Engineer: The target is an ArsR-family transcriptional regulator from Aminomonas paucivorans: MTEPHEPHLDLDTCTDLLKALAHPVRLRMVLALEGGERCACELADLSPCDRTTSSKHLAVLREAGIVEDRREGTRILYSLKLSCVLSMLRCVNRFADPASDPGGCACSLPKEEPQRRKES

The starting binder is a 69-residue minibinder: SSFLDMSDEQAERLADYAYSRMSPEAREFFDKLASKLRRDLEKDEEFSEYERPIIAFAAAAVFRYDQLN

The predicted pose of the binder on its target:
Amino acid sequence: MTEPHEPHLDLDTCTDLLKALAHPVRLRMVLALEGGERCACELADLSPCDRTTSSKHLAVLREAGIVEDRREGTRILYSLKLSCVLSMLRCVNRFADPASDPGGCACSLPKEEPQRRKES
Amino acid sequence: SSFLDMSDEQAERLADYAYSRMSPEAREFFDKLASKLRRDLEKDEEFSEYERPIIAFAAAAVFRYDQLN
């Protein structure tokens, strides 16, 4: 389904997404995927927890639609499915910075070309 | 550092900033979303301390969506 116009917000989907991001380990996993795919082992290293707990965190992110996985031989590789979450996290993290000016929160721009025209 | 580390004051300021700039339709949606989040997070003691940052993040996200549409 292409995006000829913006989808309506769904309460349950938004709730699941926000709950999935409400954990420090899961946020680190999402940020680590910015540069591309990573194996489950690399993501597990971001947590002081054992691998079973890391597996549960990844399942939460997958079920929320934030990440997707694929098998490559004996490895499982994860990648971002919902990449716009990165720009939102960066905007909010900038606001949370003690040195930041709250009135200066300019969230990342979605696209550069047609934004000022309000037409797509 | 992450948005989960913001103080209660920072979280309230972000939420207030975003909410005051939402359209009436976006505010209505955010009110329902915030109510549902609060109920769901109360059931999970592991995340109860993150309620204010999560609500603030939700407000920022709804406000951003409202701006783009």

How does it sit?

Analyst: Every structure and binding effect here is computed, and none is measured. Binder F3 and L4, in the N-terminal loop, meet target L27. The binder's first helix reaches target F95 and A96, its second follows the target from L11 to K19, and its third sets F57 against target L18, L21, M88, L89 and V92.

Engineer: The first candidate is E46D/F47L. Both loop residues touch target H23, E46 through a hydrogen bond, and F47 also meets target A22.

Analyst: Predicted affinity holds level, so the start remains the working design. L47 keeps target A22 and both H23 contacts go, suggesting they contribute little.

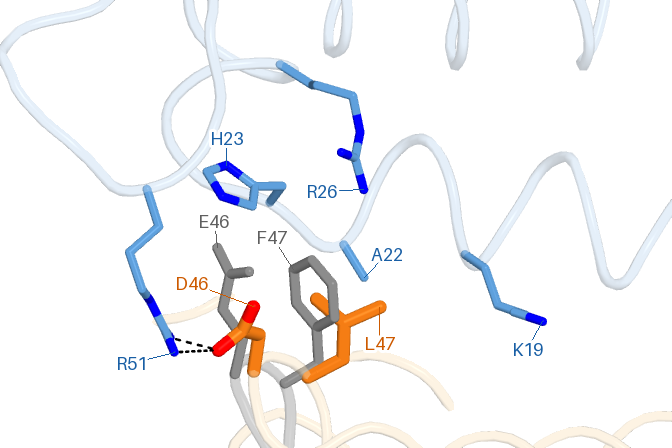
E46D/F47L near target A22 and H23, with old side chains gray, new ones orange and target residues blue. Here and below, any dashes link polar atoms that lie close in one sampled model; the description keeps to bonds found in a majority of the models.

Engineer: And F3T/A61Y/L68W? F3 touches target L27, L89 and V92, its backbone bonding to N93. A61 grazes target M88, and L68 has no lasting partner.

Analyst: The calculation disfavors it. Y61 reaches target C14 and M88, W68 finds nothing, and T3 retains only target V92. Losing the ring's hydrophobic coverage is a plausible cause.

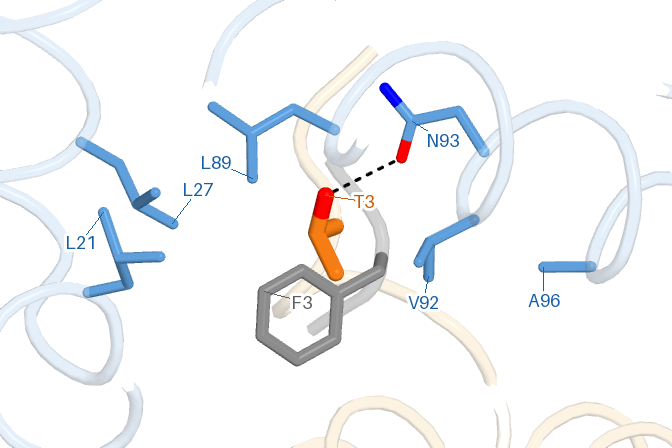
F3T beside target L27, L89, V92 and N93.

Engineer: What about R13I/L14F/R64S? These touch target P102, F95 and M88, respectively.

Analyst: It is predicted to bind more weakly. F14 adds target V92 and L109, but I13 and S64 make only glancing contact. Binder Q10 and Y65 lose hydrogen bonds to the target backbone, perhaps outweighing the gain.

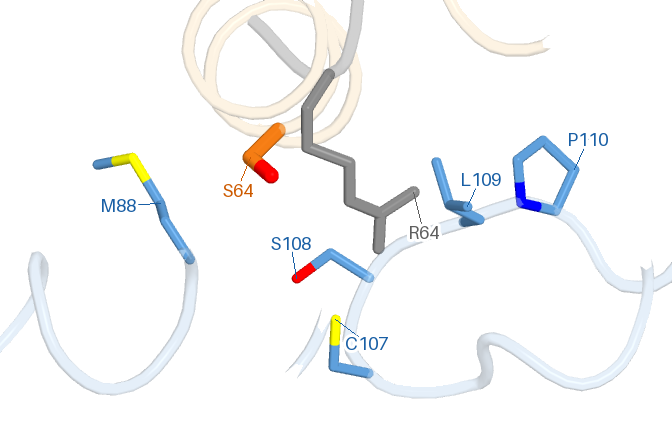
R64S near target M88 and S108.

Engineer: K32N/L41F? In the second helix, K32 lies against target L11, while L41 has no regular contact.

Analyst: The prediction hardly moves. N32 still meets target L11, so lysine seems unnecessary there. F41 reaches target A22 without a net benefit.

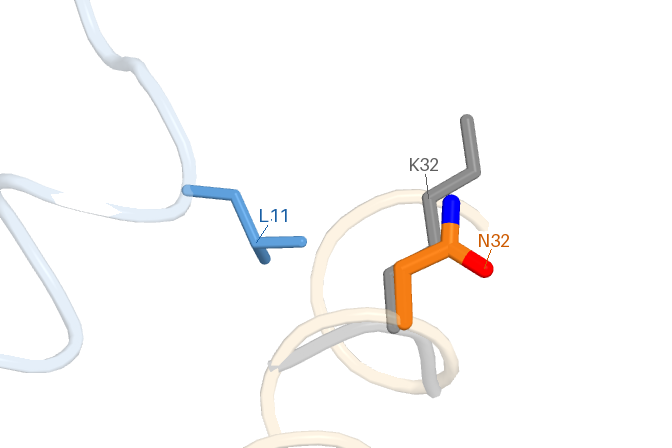
K32N beside target L11.

Engineer: F3N/L33M? F3 covers its patch around target L89, and L33 nestles among target L11, C14, T15 and L18.

Analyst: Predicted affinity falls sharply, and no reliable bound arrangement emerges. Polar asparagine probably suits a hydrophobic patch poorly, though methionine may share the blame.

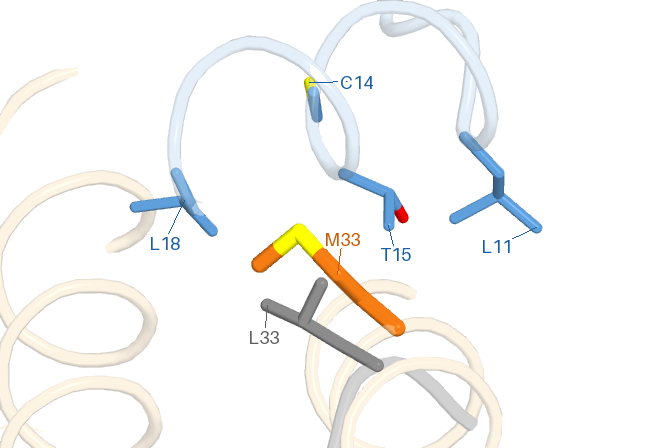
L33M with target L11, C14, T15 and L18.

Engineer: S2N/I54T/R64H? S2 brushes target L27 and N93, I54 touches target A22, and R64 rests on target M88.

Analyst: The calculation has no real preference. N2 settles against target L27, while T54 and H64 keep their predecessors' partners, which may explain the tie.

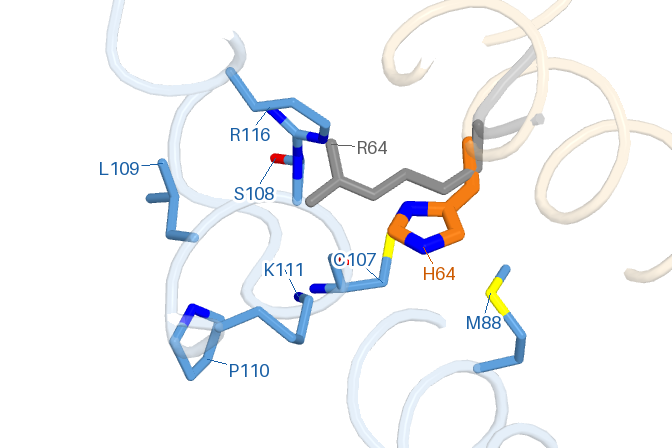
R64H near target M88.

Engineer: F47Q/N69Q? F47 leans on target A22 and H23, and terminal N69 has no stable partner.

Analyst: Predicted affinity rises, and this becomes the working design. Q47 hydrogen-bonds to the backbone of target K19 and A22, and binder I54 gains target L18. Q69 stays unengaged, so the likelier contributor is Q47, whose amide offers bonds that a phenyl ring cannot.

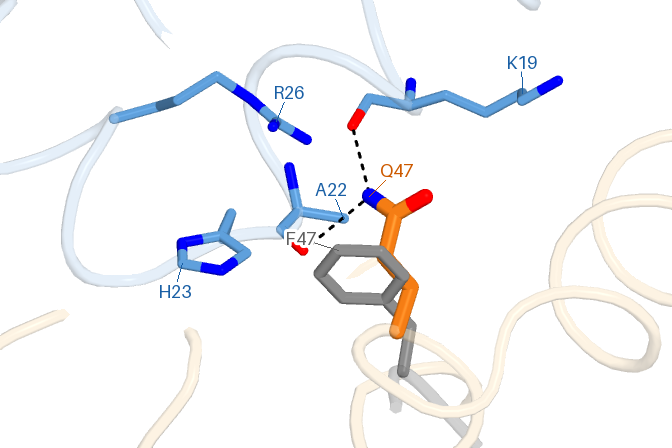
F47Q beside target K19, A22 and H23.

Engineer: L14I/Q47W? L14 now touches target V92 and F95, and Q47 makes those backbone bonds.

Analyst: This one is disfavored by the calculation. I14 trades target V92 for A96, and W47 merely rests against target K19. The lost hydrogen bonds are a reasonable suspect.

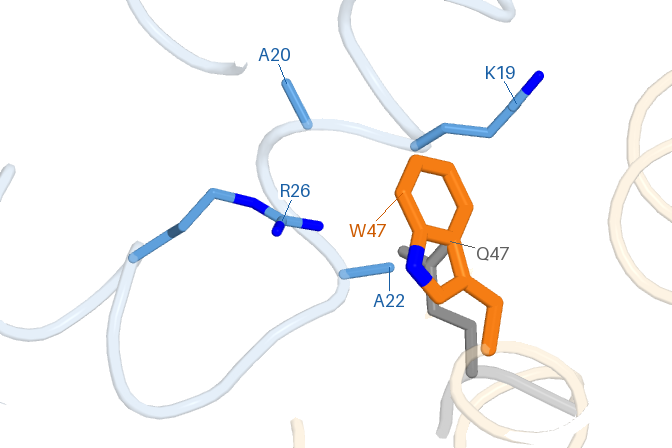
Q47W near target K19 and A22.

Engineer: K43E/Q47F/Y50F? K43 has no consistent contact, Q47 bonds to the target backbone, and Y50 touches target P24.

Analyst: Weaker binding is predicted. E43 stays free and F50 adds target L27, but F47 only skims target A22. Binder L4 also loses target A22 and H23, and binder Q10 loses its hydrogen bond. The result fits a preference for glutamine at 47 without isolating it.

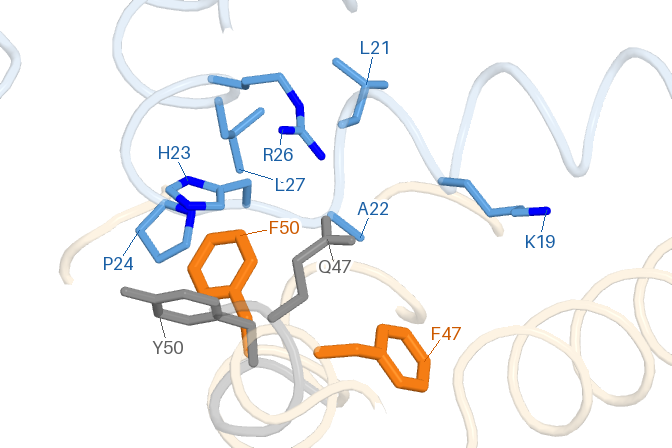
Q47F and Y50F near target A22, P24 and L27.

Engineer: L4A/K36F/R64M? L4 spans target A22, H23, P24 and L27, K36 meets target L11 and T15, and R64 meets target M88.

Analyst: The calculation strongly disfavors it and cannot place the binder with confidence. Alanine would leave much of the leucine's space empty, but any of the three could be responsible.

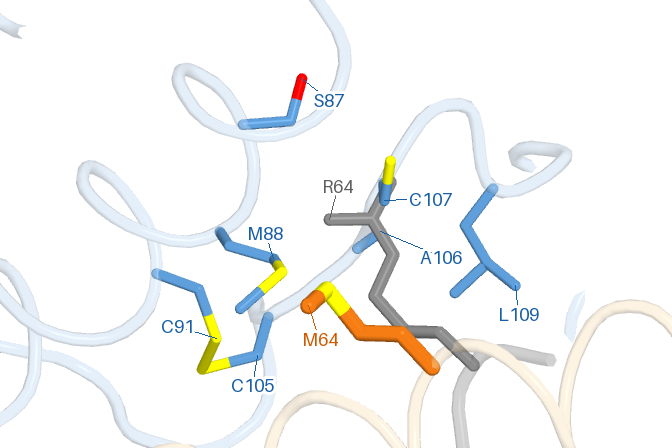
R64M near target S87 and M88.

Engineer: F3T/R64I? F3 sits on target L27, L89 and V92, and R64 on target M88.

Analyst: Predicted affinity drops steeply. T3 hydrogen-bonds to target N93 but abandons the hydrophobic patch, and I64 shifts to target C91 and C107. Each candidate replacing F3 has fared worse, which points to the ring, although other substitutions always come along.

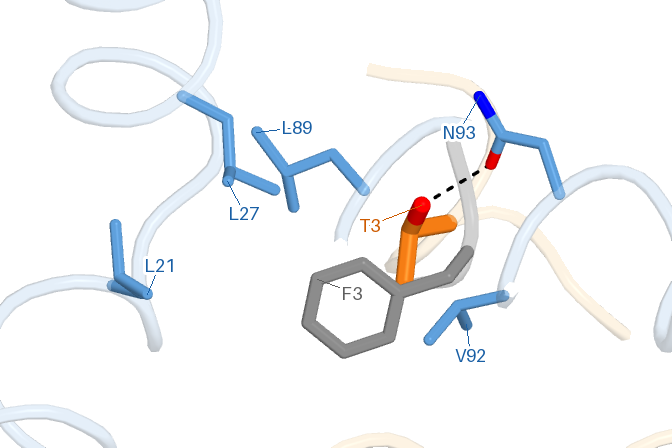
F3T with target L27, L89, V92 and N93.

Engineer: K32I/L33N/F57M? K32 touches target L11, L33 the stretch from target L11 to L18, and F57 the cluster around target L21 and M88.

Analyst: It is predicted to bind far more weakly, with no dependable placement. Two central hydrophobic residues change together, one becoming polar, which probably undermines the core of the interface.

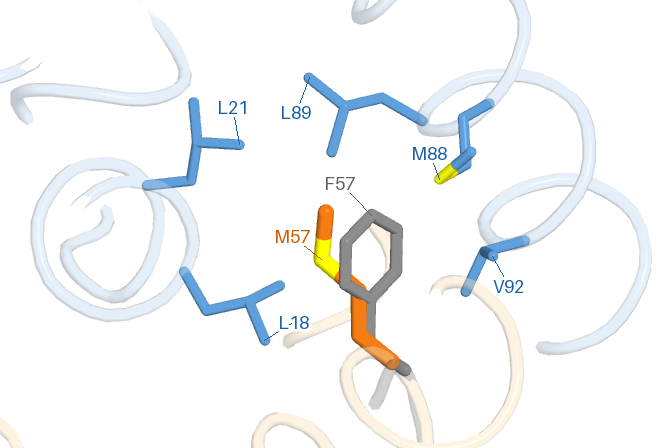
F57M among target L18, L21, M88, L89 and V92.

Engineer: A61K/R64N? Both face target M88, A61 only lightly.

Analyst: Predicted affinity is essentially unchanged. K61 reaches target L17 and N64 moves to target C107, so the new contacts may simply offset the old.

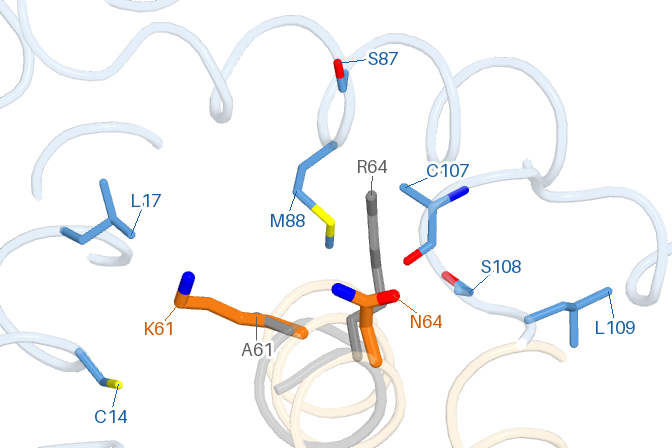
A61K/R64N near target L17, M88 and C107.

Engineer: S2N/E51A/A61M? S2 brushes target L27 and N93, E51 has no fixed partner, and A61 grazes target M88.

Analyst: This is predicted to bind more tightly and becomes the working design. M61 reaches target C14 and L18, N2 meets target L27, and A51 stays free. Binder Y17 also gains target P110. Methionine plausibly fills hydrophobic space that alanine leaves open. S2N already appears in a neutral candidate, but no substitution is isolated.

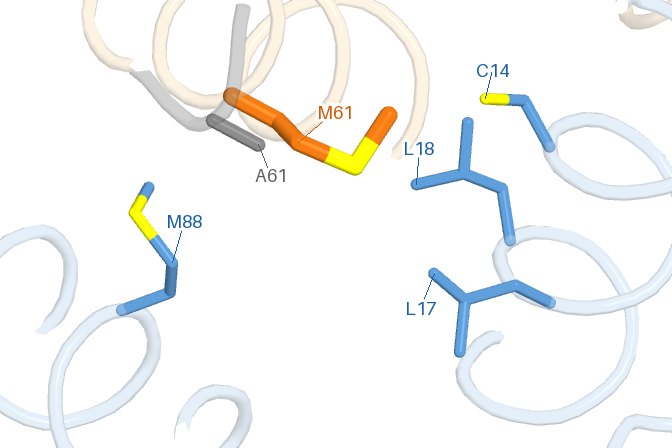
A61M beside target C14 and L18.

Engineer: A26M/I54T? A26 has no persistent contact, and I54 now touches target L18, L21 and A22.

Analyst: The calculation rates it about even. M26 finds no partner, and T54 keeps target L18 and A22. Target L21 loses binder residues 54 and 57 but gains binder F3, possibly compensating.

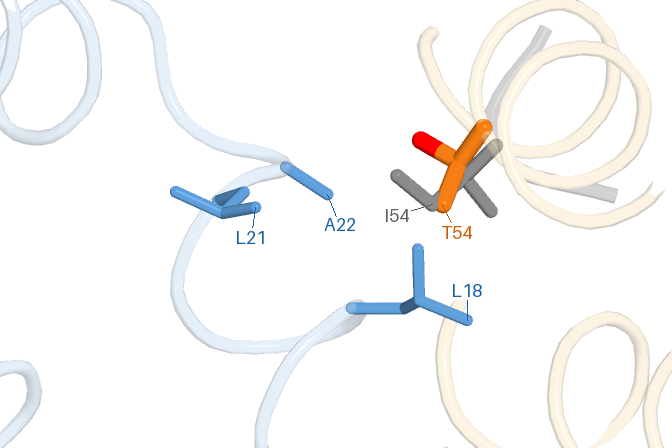
I54T with target L18, L21 and A22.

Engineer: I54T/R64H? I54 has those same partners, and R64 now hydrogen-bonds to target S87 besides touching M88.

Analyst: There is no appreciable predicted change. T54 again gives up target L21, and H64 touches target M88 and C107. The bond to target S87 appears dispensable.

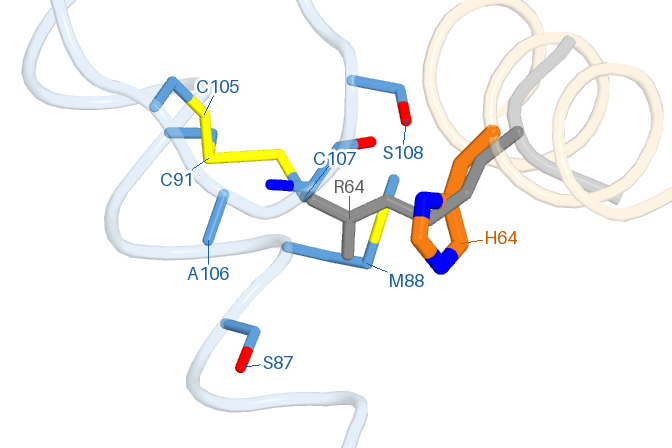
R64H near target S87, M88 and C107.

Engineer: F57M/A58F/Y65H? In the third helix, F57 occupies its cluster, A58 touches target L18, and Y65 lies against target H8 and L9.

Analyst: Predicted affinity falls a long way. M57 loses target L21 and M88, F58 still meets only target L18, and H65 scarcely holds its partners. Binder K36 also approaches target K19, a like charge. Reduced aromatic coverage and crowding at 58 could both contribute.

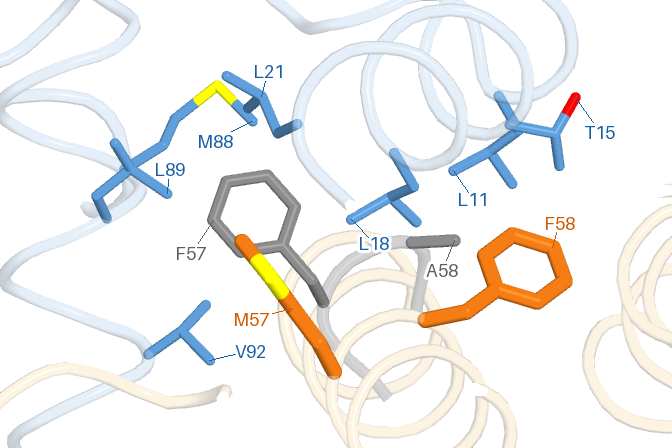
F57M/A58F near target L18, L21 and M88.

Engineer: Which design comes out best?

Analyst: The one carrying S2N/F47Q/E51A/A61M/N69Q, predicted to bind far more tightly than the start, with a confidently modelled interface: SNFLDMSDEQAERLADYAYSRMSPEAREFFDKLASKLRRDLEKDEEQSEYARPIIAFAAAMVFRYDQLQ

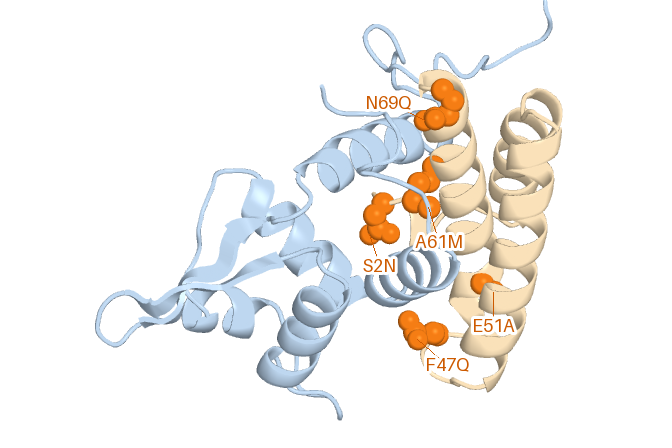
The whole final complex, with the target pale blue, the binder pale orange and the changed side chains as orange spheres.

Engineer: So what does this target want from a binder?

Analyst: The predictions favor broad hydrophobic coverage: aromatic rings at binder positions 3 and 57 for the surface around target L89 and V92, leucine at 4 near target P24, and leucine at 33 with methionine at 61 against target C14 and L18. Around that core, they favor glutamine at 47 for the backbone of target K19 and A22. Binder D40 keeps its salt bridge to target K19, though no candidate tests it.

Binder 54 tolerates threonine, 32 asparagine, and 64 histidine or asparagine. The calculation disfavors candidates that put small or polar residues at 3, 4 or 33, methionine at 57, or an aromatic ring in place of Q47. Because substitutions always come in groups, each of these preferences is an inference.